Nanobody mutations against a DUF6630 domain-containing protein from Nocardia

The starting design is a 125-residue nanobody (VHH) that lays its CDR3 loop along a strand of the target, a DUF6630 domain-containing protein from Nocardia. All structures and binding outcomes here are computed predictions, not measurements. Numbering is sequential along each chain and follows no antibody scheme.

Target sequence: MAIGELQRAALFEIVELWSPFVDESRSDLAAVLDDDDDQGPEGVLVDSLRGYCLTYCDWKSDPPEIRSYLERLPLCPPELTWEWYDWNDQGRWDPDDLRKFLWPLADRCLTLGVAVVGVYVDGDGFTLGFIGVDKLDRLLKLAATAEAKIYVHRTGAPLP

Starting nanobody: QVQLVESGGGSVQAGGSLRLSCAASGRTDSIGQFAWFRQAPGKERENVAVIILIIDLTYYAESVKGRFTISRDNAKNTVYLQMNSLKPEDTAVYYCAAMDEIIVGGTSEEDYDYWGQGTQVTVSS

Predicted starting complex, target first:
């Protein structure tokens, strides 16, 4: 299914809103959209943001590896600390339920004004990134317009 | 620890209207999104409508666009499905579902954490 004009515009706005390297991400998005493959809106978005504000984790990634990937992201909150997670307790990690790691992470980030988000990928892996909670409303509306499946890992507590 | 209870189902003639309610109780302050699903006899359960609470963003299955409206009250504990211009094809058990996360485009039933027991809607010719 071809990406429509409204979807295309929304994808560029997502890149401009979210990427810390806007010019590079816009260029990558334009190139991916010009390719003659049948990528959907999620695929083109991941290809344009991966390495800038999104990291990819395969199904084998464990918390130390996920932490390593997240800490390399420019948008990782500098105030984020990790003492809330027991790195020596394998019983808290369940590779079949990422929420046991991602929900406490996301709750911690919310106290810092940052949401933990991802763009859907087909297959066994997943993506993660950070965005300021002040941009979250706009991101979600753009994702709906782009028809891009984007998820937020924890919003139960009231936002500041 | 969230319980969902649907009400408002019943029988109506084609062209009529019904309003379904979904009352949430328990630890409801963590809910990010509600949805309505339906299952007709012999069919798989399908998404009908979604509401993302923090921004009141709604979206609908194509088969119900323009006829159904999902909404919520200001207290965030009750979600509604207003169903207008009902057709016999809308006959199904309607389920309320909720989840703690937000997933834009989240229409798969496996994404939802909490489910009601369903309410029957029957539309006669």
């Amino acid at each position: 299914m071809a990406i429509g004009e409204l979807q295309r515009a929304a994808l560029f706005e997502i890149v401009e809103l979210w990427s810390p390297f806007v010019d590079e991400s816009r260029s990558d998005l334009a190139a991916v959209l010009d390719d003659d493959d049948d990528q959907g809106p999620e695929g083109v978005l991941v290809d344009s943001l991966r390495g800038y504000c999104l990291t990819y984790c395969d199904w084998k990634s464990d918390p130390p590896e996920i932490r390593s990937y997240l800490e390399r992201l420019p948008l990782c909150p500098p105030e984020l600390t990790w003492e809330w997670y027991d790195w020596n307790d394998q019983g808290r990690w369940d590779p079949d339920d990422l929420r046991k790691f991602l929900w406490p992470l996301a709750d911690r980030c919310l106290t810092l004004g940052v949401a933990v988000v991802g763009v859907y990928v087909d297959g066994d892996g997943f993506t993660l990134g950070f965005i300021g909670v002040d941009k979250l409303d706009r991101l979600l509306k753009l994702a709906a317009t782009a028809e891009a499946k984007i998820y937020v890992h924890r919003t139960g507590a009231p936002l500041p | 620890q969230v319980q969902l209870v649907e009400s408002g189902g019943g029988s109506v003639q084609a062209g009529g209207s019904l309003r379904l309610s979904c009352a949430a109780s328990g630890r409801t302050d963590s809910i990010g999104q509600f949805a309505w699903f339906r299952q007709a006899p012999g069919k798989e359960r399908e998404n009908v409508a979604v509401i993302i609470l923090i921004i009141d963003l709604t979206y609908y299955a194509e088969s119900v666009k323009g006829r159904f409206t999902i909404s919520r009250d200001n207290a965030k504990n009750t979600v509604y499905l207003q169903m207008n211009s009902l057709k016999p094809e809308d006959t199904a058990v309607y389920y309320c579902a909720a989840m703690d996360e937000i997933i834009v485009g989240g229409t798969s039933e496996e994404d939802y954490d909490y489910w009601g027991q369903g309410t029957q809607v029957t539309v006669s010719s």

In CDR3, binder I102 and V104 form backbone hydrogen bonds with target V152 and I150, while binder I103 rests on target K149 and Y151. Binder D100 and E101 lie against target W103, and E101 also bonds to target R99 and H153. Binder D111 pairs with target K149. From CDR2, binder I55 meets a target helix at D137 and L140.

Mutations are always in the binder. Each mutant is compared with the parent sequence, the best design up to that point.

Mutant 1. The mutations are I to L at position 55 and D to T at position 111. I55 sits against target D137 and L140, and D111 forms a salt bridge with target K149. The pair is flagged for a predicted loss of affinity, and the parent stays. No reliable pose emerges. Threonine lacks the charge for the bridge and leucine branches differently from isoleucine, so either could be responsible.

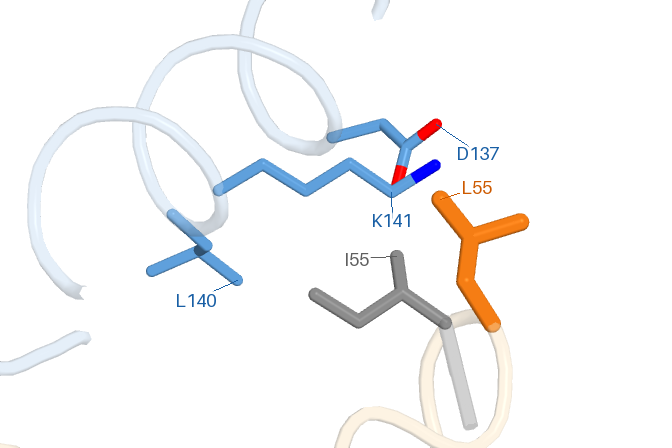
I to L at 55, overlaid on the parent's pose near target D137, L140 and K141, with the old side chain gray, the new one orange and the target blue. The close-ups each come from a single predicted structure, whose polar contacts are dashed; the discussion ignores those that don't recur across predictions.

Mutant 2. F goes to M at position 34 in CDR1, and D to G at position 100. F34 has no consistent target contact, while D100 leans on target W103. In the prediction, the pair appears neutral for binding, so the parent is kept. M34 also stays clear of the target, and G100 only grazes target R154. The aspartate's contact with W103 seems to contribute little.

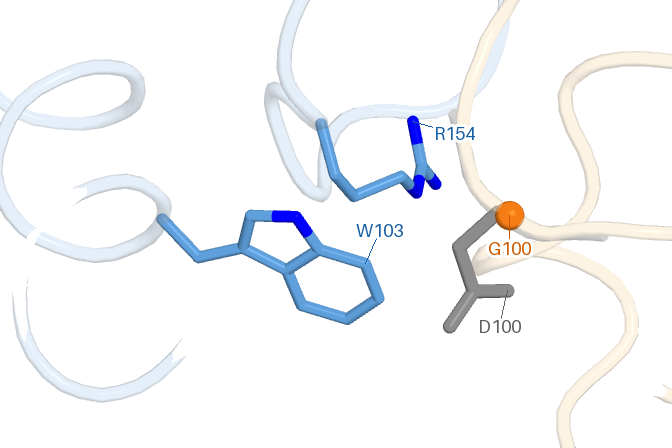
D to G at 100, with target W103 and R154.

Mutant 3. L becomes T at position 57 in CDR2, and V becomes I at position 104. L57 brushes target L140, and V104 nestles among target L140, A143 and A144. The predicted binding outcome, relative to the parent, is a loss, and neither mutation is kept. The pose is uncertain. An extra carbon may crowd the site at 104, though the more polar residue at 57 could also matter.

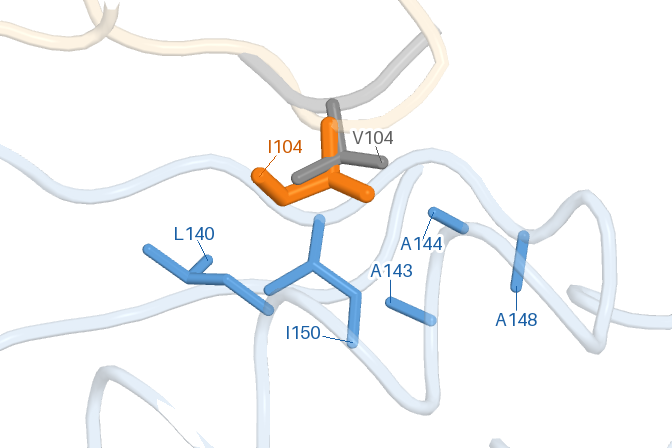
V to I at 104, with target L140, A143, A144, A148 and I150.

Mutant 4. This mutant carries I to P at position 103 and D to A at position 111, replacing both residues that engage target K149. I103 also covers target Y151. Engineered into the parent sequence, the mutations greatly loosen predicted binding and are dropped. No dependable placement is found. Proline plausibly distorts the backbone between the residues that pair with the target strand, and alanine cannot form the salt bridge.

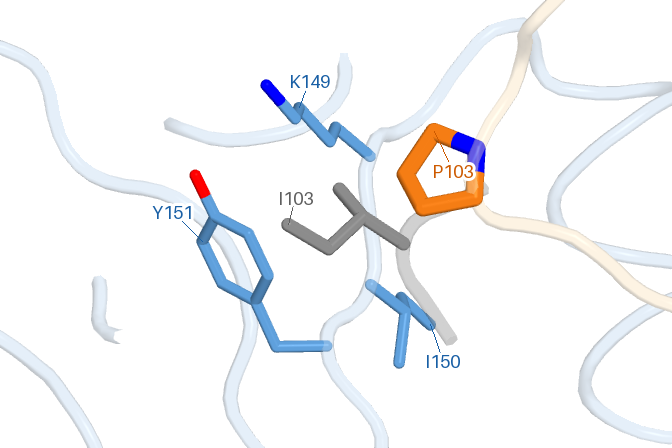
I to P at 103, with target K149, I150 and Y151.

Mutant 5. The mutations are F to M at position 34, which has no stable target contact, and I to V at position 55, which touches target D137 and L140. The flag here is for no real change in predicted affinity, and the parent stands. M34 remains uninvolved, while V55 keeps D137 but loses L140. A shorter side chain with the same beta branching appears sufficient in this background.

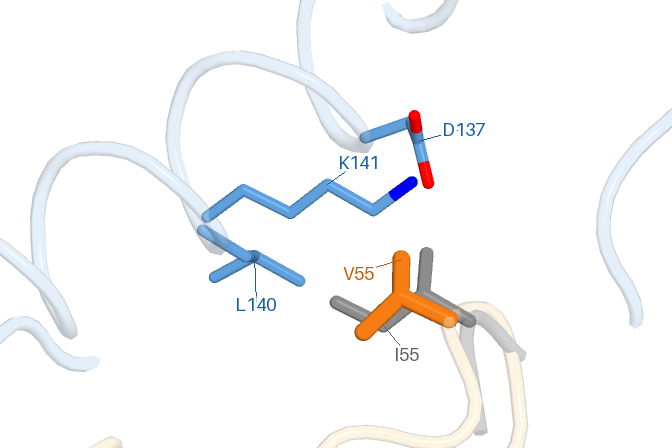
I to V at 55, with target D137, L140 and K141.

Mutant 6. D changes to I at position 100, next to target W103, and I to Y at position 103, over target K149 and Y151. Per the computation, binding appears about the same, and the parent is retained. I100 keeps W103, adds target T155 and makes a backbone hydrogen bond to target R154. Y103 keeps the old contacts and adds target I150, while binder S30 reaches target R154 and G156. Both positions seem to accept bulk, but the contacts do not explain why the additions bring no gain.

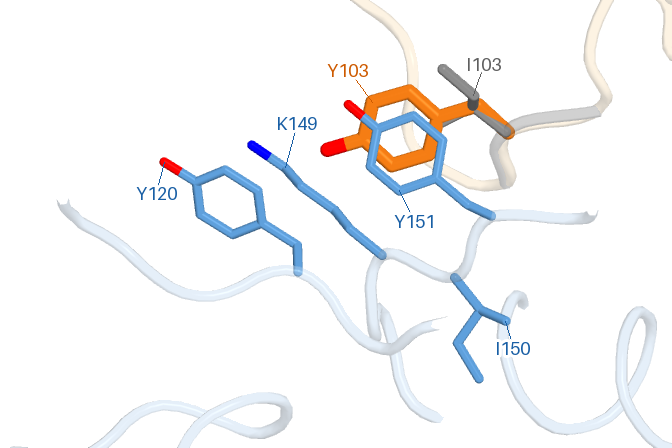
I to Y at 103, with target Y120, K149, I150 and Y151.

Mutant 7. L goes to R at position 57, and S to I at position 108 in CDR3. L57 lightly touches target L140, and S108 has no persistent contact. Against the parent, the computed binding outcome is a loss, so both are discarded. With no trustworthy pose, the cause is open. Arginine might be repelled by nearby target K141, or isoleucine might alter the shape of CDR3.

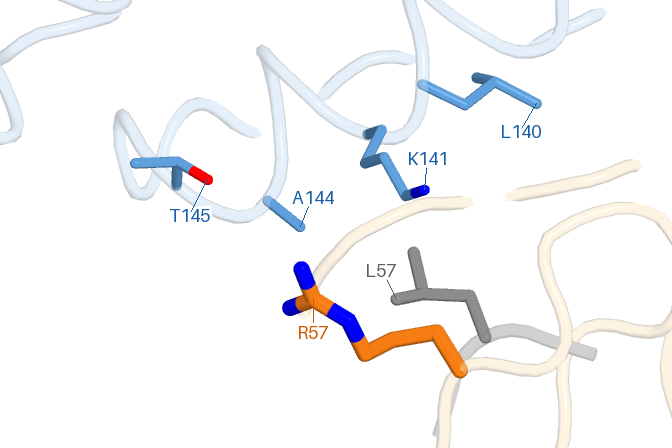
L to R at 57, with target L140, K141, A144 and T145.

Mutant 8. I becomes S at position 103, and D becomes N at position 113 in CDR3. I103 lies across target K149 and Y151, while D113 just reaches target R99. Built into the parent sequence, the mutations loosen predicted binding and are not kept. The binder cannot be placed reliably. Serine probably covers too little of the lysine chain and tyrosine ring, and asparagine removes a negative charge near R99.

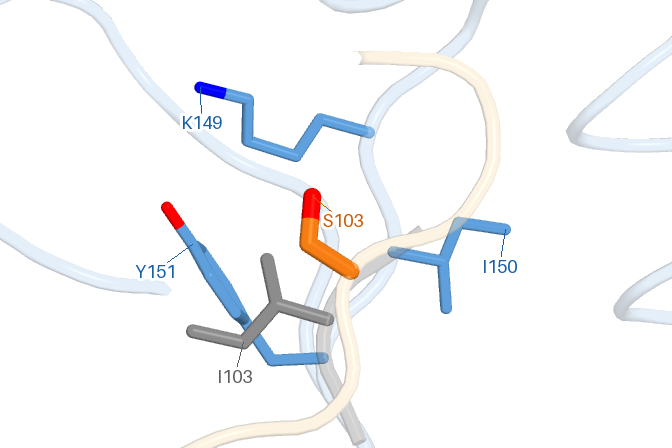
I to S at 103, with target K149, I150 and Y151.

Mutant 9. The mutations are I to S at position 55 and I to G at position 102. I55 contacts target D137 and L140, and I102 meets target V152 through both side chain and backbone. This pair is flagged for a large predicted loss of affinity, leaving the parent in place. No convincing pose remains. Both mutations remove hydrophobic surface, and glycine may also make the paired segment too flexible.

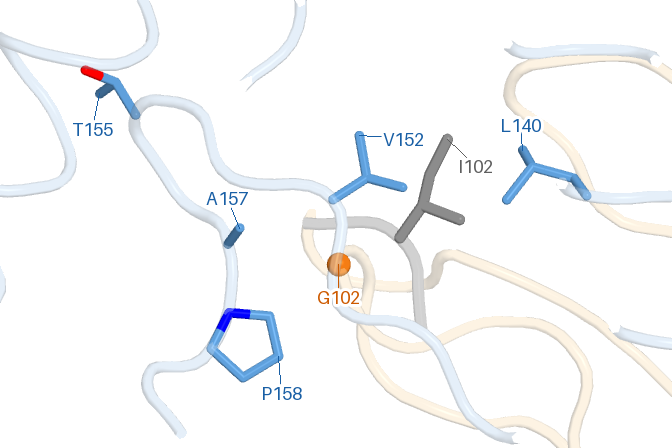
I to G at 102, with target L140, V152, T155, A157 and P158.

Mutant 10. D goes to K at position 100, beside target W103, and I to N at position 103, on target K149 and Y151. In the model, the pair appears to compromise binding severely, and it is dropped. The pose is unresolved. Since glycine and isoleucine are tolerated at 100, lysine's charge near target R99 and R154 is one suspect. The loss of nonpolar bulk at 103 is another.

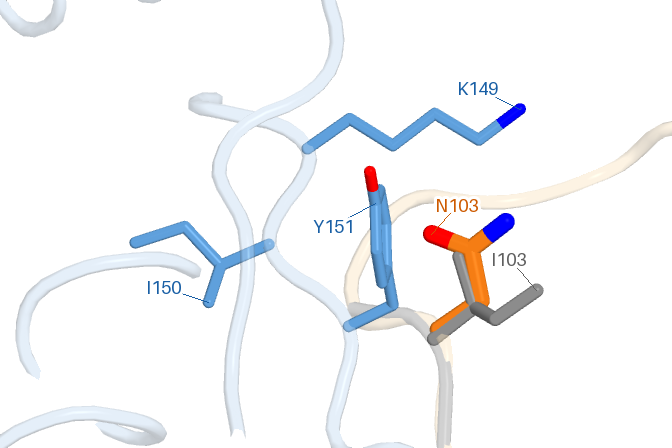
I to N at 103, overlaid on the parent's pose, with target K149, I150 and Y151.

Mutant 11. G becomes E at position 32 in CDR1, and G becomes N at position 105 in CDR3. G32 has no regular target contact, and G105 skims target K149. The predicted binding outcome is a gain, and this mutant becomes the parent sequence. E32 lies against target R154 and T155, hydrogen bonding to the side chain and backbone of T155. N105 bonds to the backbone of target A143 and A148 and rests on E147 and A148. Each seems to satisfy polar groups that glycine cannot reach, though their shares are unknown.

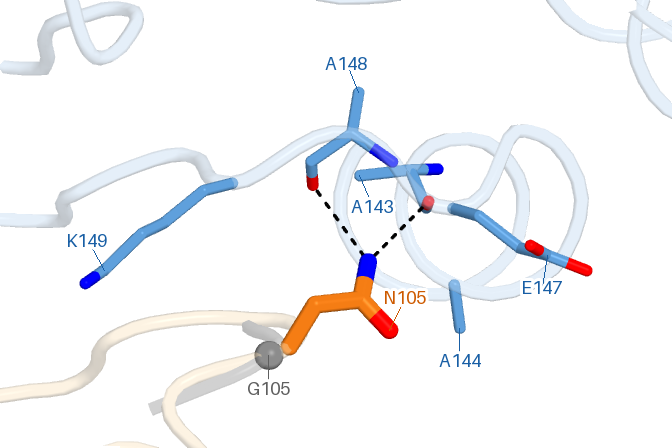
G to N at 105, with target A143, A144, E147, A148 and K149.

Mutant 12. E returns to G at position 32, and D goes to E at position 111. E32 engages target R154 and T155, and D111 bridges to target K149. Introduced into the new parent, the mutations weaken predicted binding and are set aside. G32 has only a glancing contact with T155, whereas E111 keeps the salt bridge. The lost hydrogen bonds at 32 are the likelier cause, although the longer acid at 111 may also carry a cost.

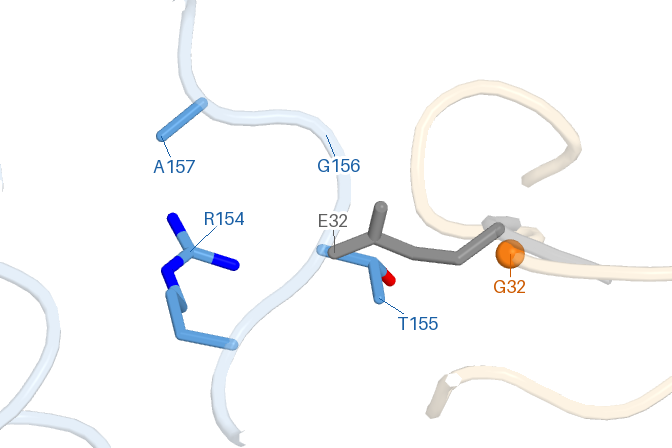
E to G at 32, with target R154, T155, G156 and A157.

Mutant 13. The mutations are I to K at position 54 in CDR2 and D to E at position 100. In the parent, I54 touches target T155 and D100 touches target W103. The pair is flagged for a predicted affinity gain and becomes the parent sequence. K54 keeps T155, adds target L136 and forms a salt bridge with target D137. E100 keeps W103 and bridges to target R154. These charge pairs, plausibly enabled by longer side chains, seem to outweigh the contacts binder L57 gives up with target L140 and K141.

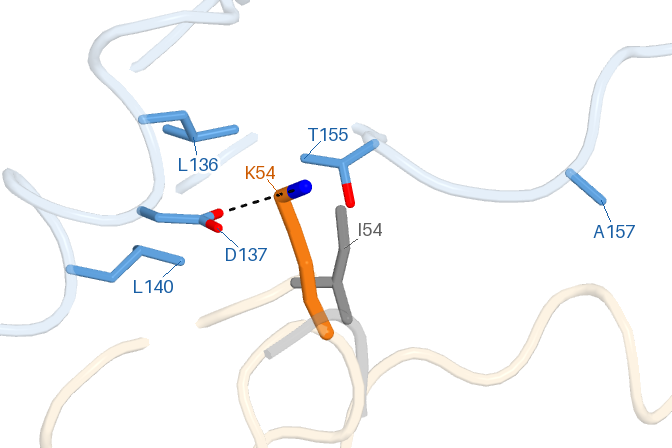
I to K at 54, with target L136, D137, L140, T155 and A157.

Mutant 14. V goes to G at position 104, and D to R at position 113. V104 sits among target L140, A143 and A144 and pairs with the backbone of I150, while D113 now bridges to target R99. Per the prediction, binding appears badly compromised, and the parent holds. No credible pose is found. Glycine would leave the hydrophobic site empty and arginine would face a like charge, and either could be costly.

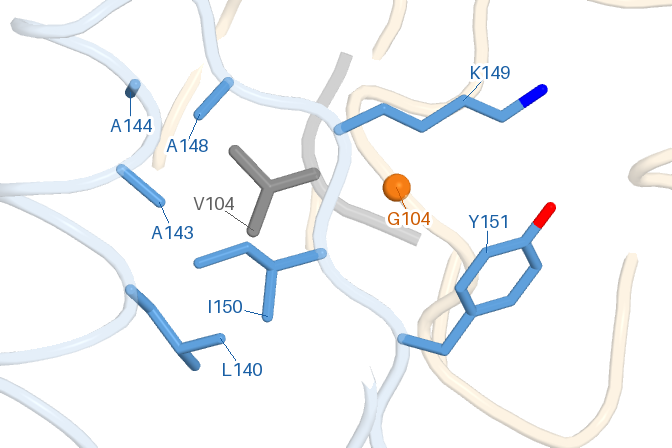
V to G at 104, overlaid on the parent's pose, with target L140, A143, A144 and A148 to Y151.

Mutant 15. I becomes L at position 55, and L becomes V at position 57. I55 now contacts target D137, L140 and K141, and L57 contacts target A144. The computed binding outcome is a large loss, so neither is carried forward. L55 loses K141, and V57 has no lasting contact. Binder K54 also loses target L136 and its bridge to D137, and binder E32 loses its bond to the target T155 backbone. These conservative mutations may shift CDR2 enough to disturb neighbouring contacts.

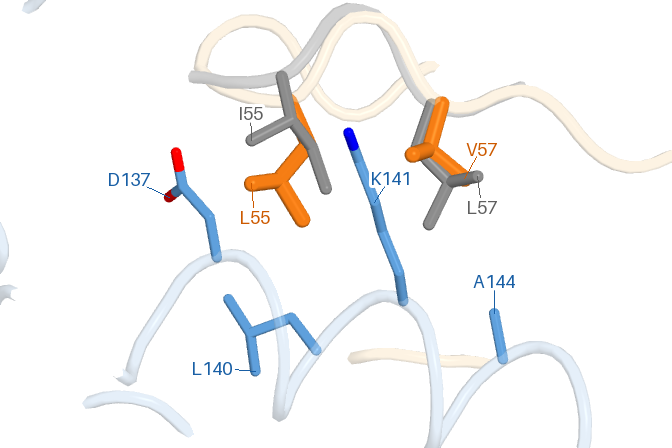
I to L at 55 and L to V at 57, with target D137, L140, K141 and A144.

Mutant 16. K returns to I at position 54, and D goes to Y at position 111. K54 touches target L136 and T155 and bridges to D137, while D111 bridges to target K149. Placed in the parent sequence, the mutations sharply loosen predicted binding and are rejected. I54 only brushes target L140 and T155, and Y111 hardly reaches K149. Binder L57 regains target L140 and K141, apparently too little to offset the lost salt bridges.

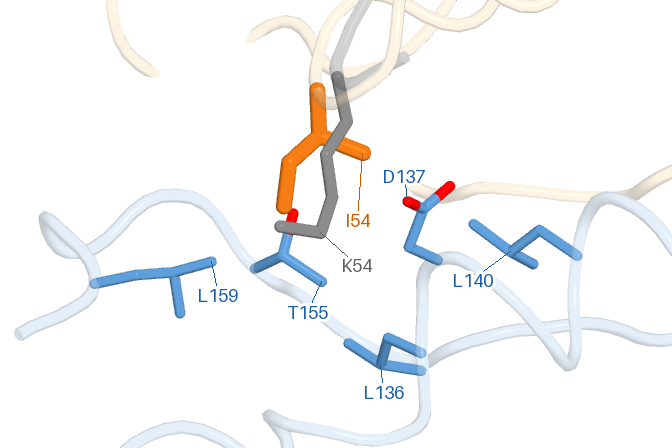
K to I at 54, with target L136, D137, L140, T155 and L159.

Mutant 17. The mutations are I to F at position 55 and E to Q at position 100. I55 lies on target D137, L140 and K141, and E100 touches target W103 and bridges to R154. The flag is for a predicted loss of affinity, and the parent remains. F55 trades K141 for target L136, while binder K54 loses L136 and its D137 bridge, suggesting that the ring displaces it. Q100 keeps W103 but has no charge for R154. Binder E32 also packs less against target T155, and binder L57 picks up target L140.

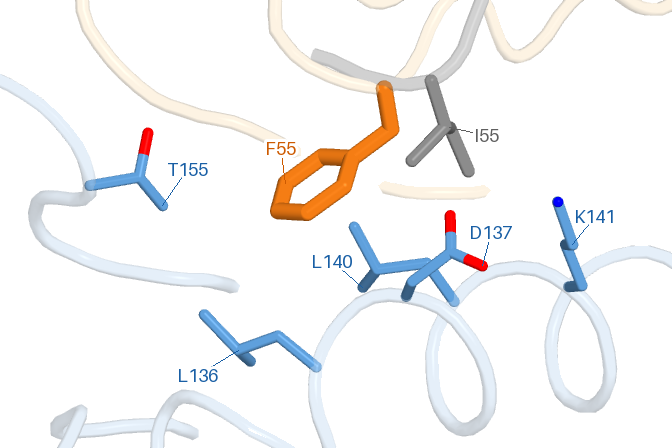
I to F at 55, with target L136, D137, L140, K141 and T155.

The best design is mutant 13, which carries G to E at 32, I to K at 54, D to E at 100 and G to N at 105. It is predicted to bind far better than the start, with moderate confidence in the modelled interface.

Final nanobody: QVQLVESGGGSVQAGGSLRLSCAASGRTDSIEQFAWFRQAPGKERENVAVIILKIDLTYYAESVKGRFTISRDNAKNTVYLQMNSLKPEDTAVYYCAAMEEIIVNGTSEEDYDYWGQGTQVTVSS

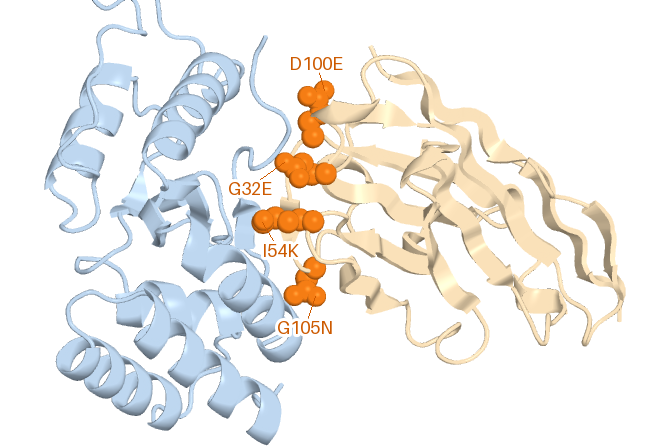
The whole final complex, with the target pale blue, the binder pale orange and side chains that differ from the start as orange spheres.

The predictions favor a CDR3 that pairs with the target backbone at I150 and V152 and carries nonpolar side chains there: isoleucine at binder 102, isoleucine or tyrosine at 103, and valine at 104. On the helix around target L140, they favor a beta-branched hydrophobic residue at binder 55, with leucine kept at 57.

Around this core, they favor matched charges and hydrogen bonds. Binder acids at 100 and 111 meet target R154 and K149, those at 101 and 113 meet target R99, and binder K54 meets target D137. Binder E32 bonds to target T155, and binder N105 to the backbone of target A143 and A148.

Because the mutations come in pairs, individual effects remain inferences. With that caveat, the predictions argue against glycine at binder 102 or 104, proline or small polar residues at 103, and leucine, phenylalanine or serine at 55. They also argue against removing the charge at 54 or 111, or placing a positive charge at 100 or 113.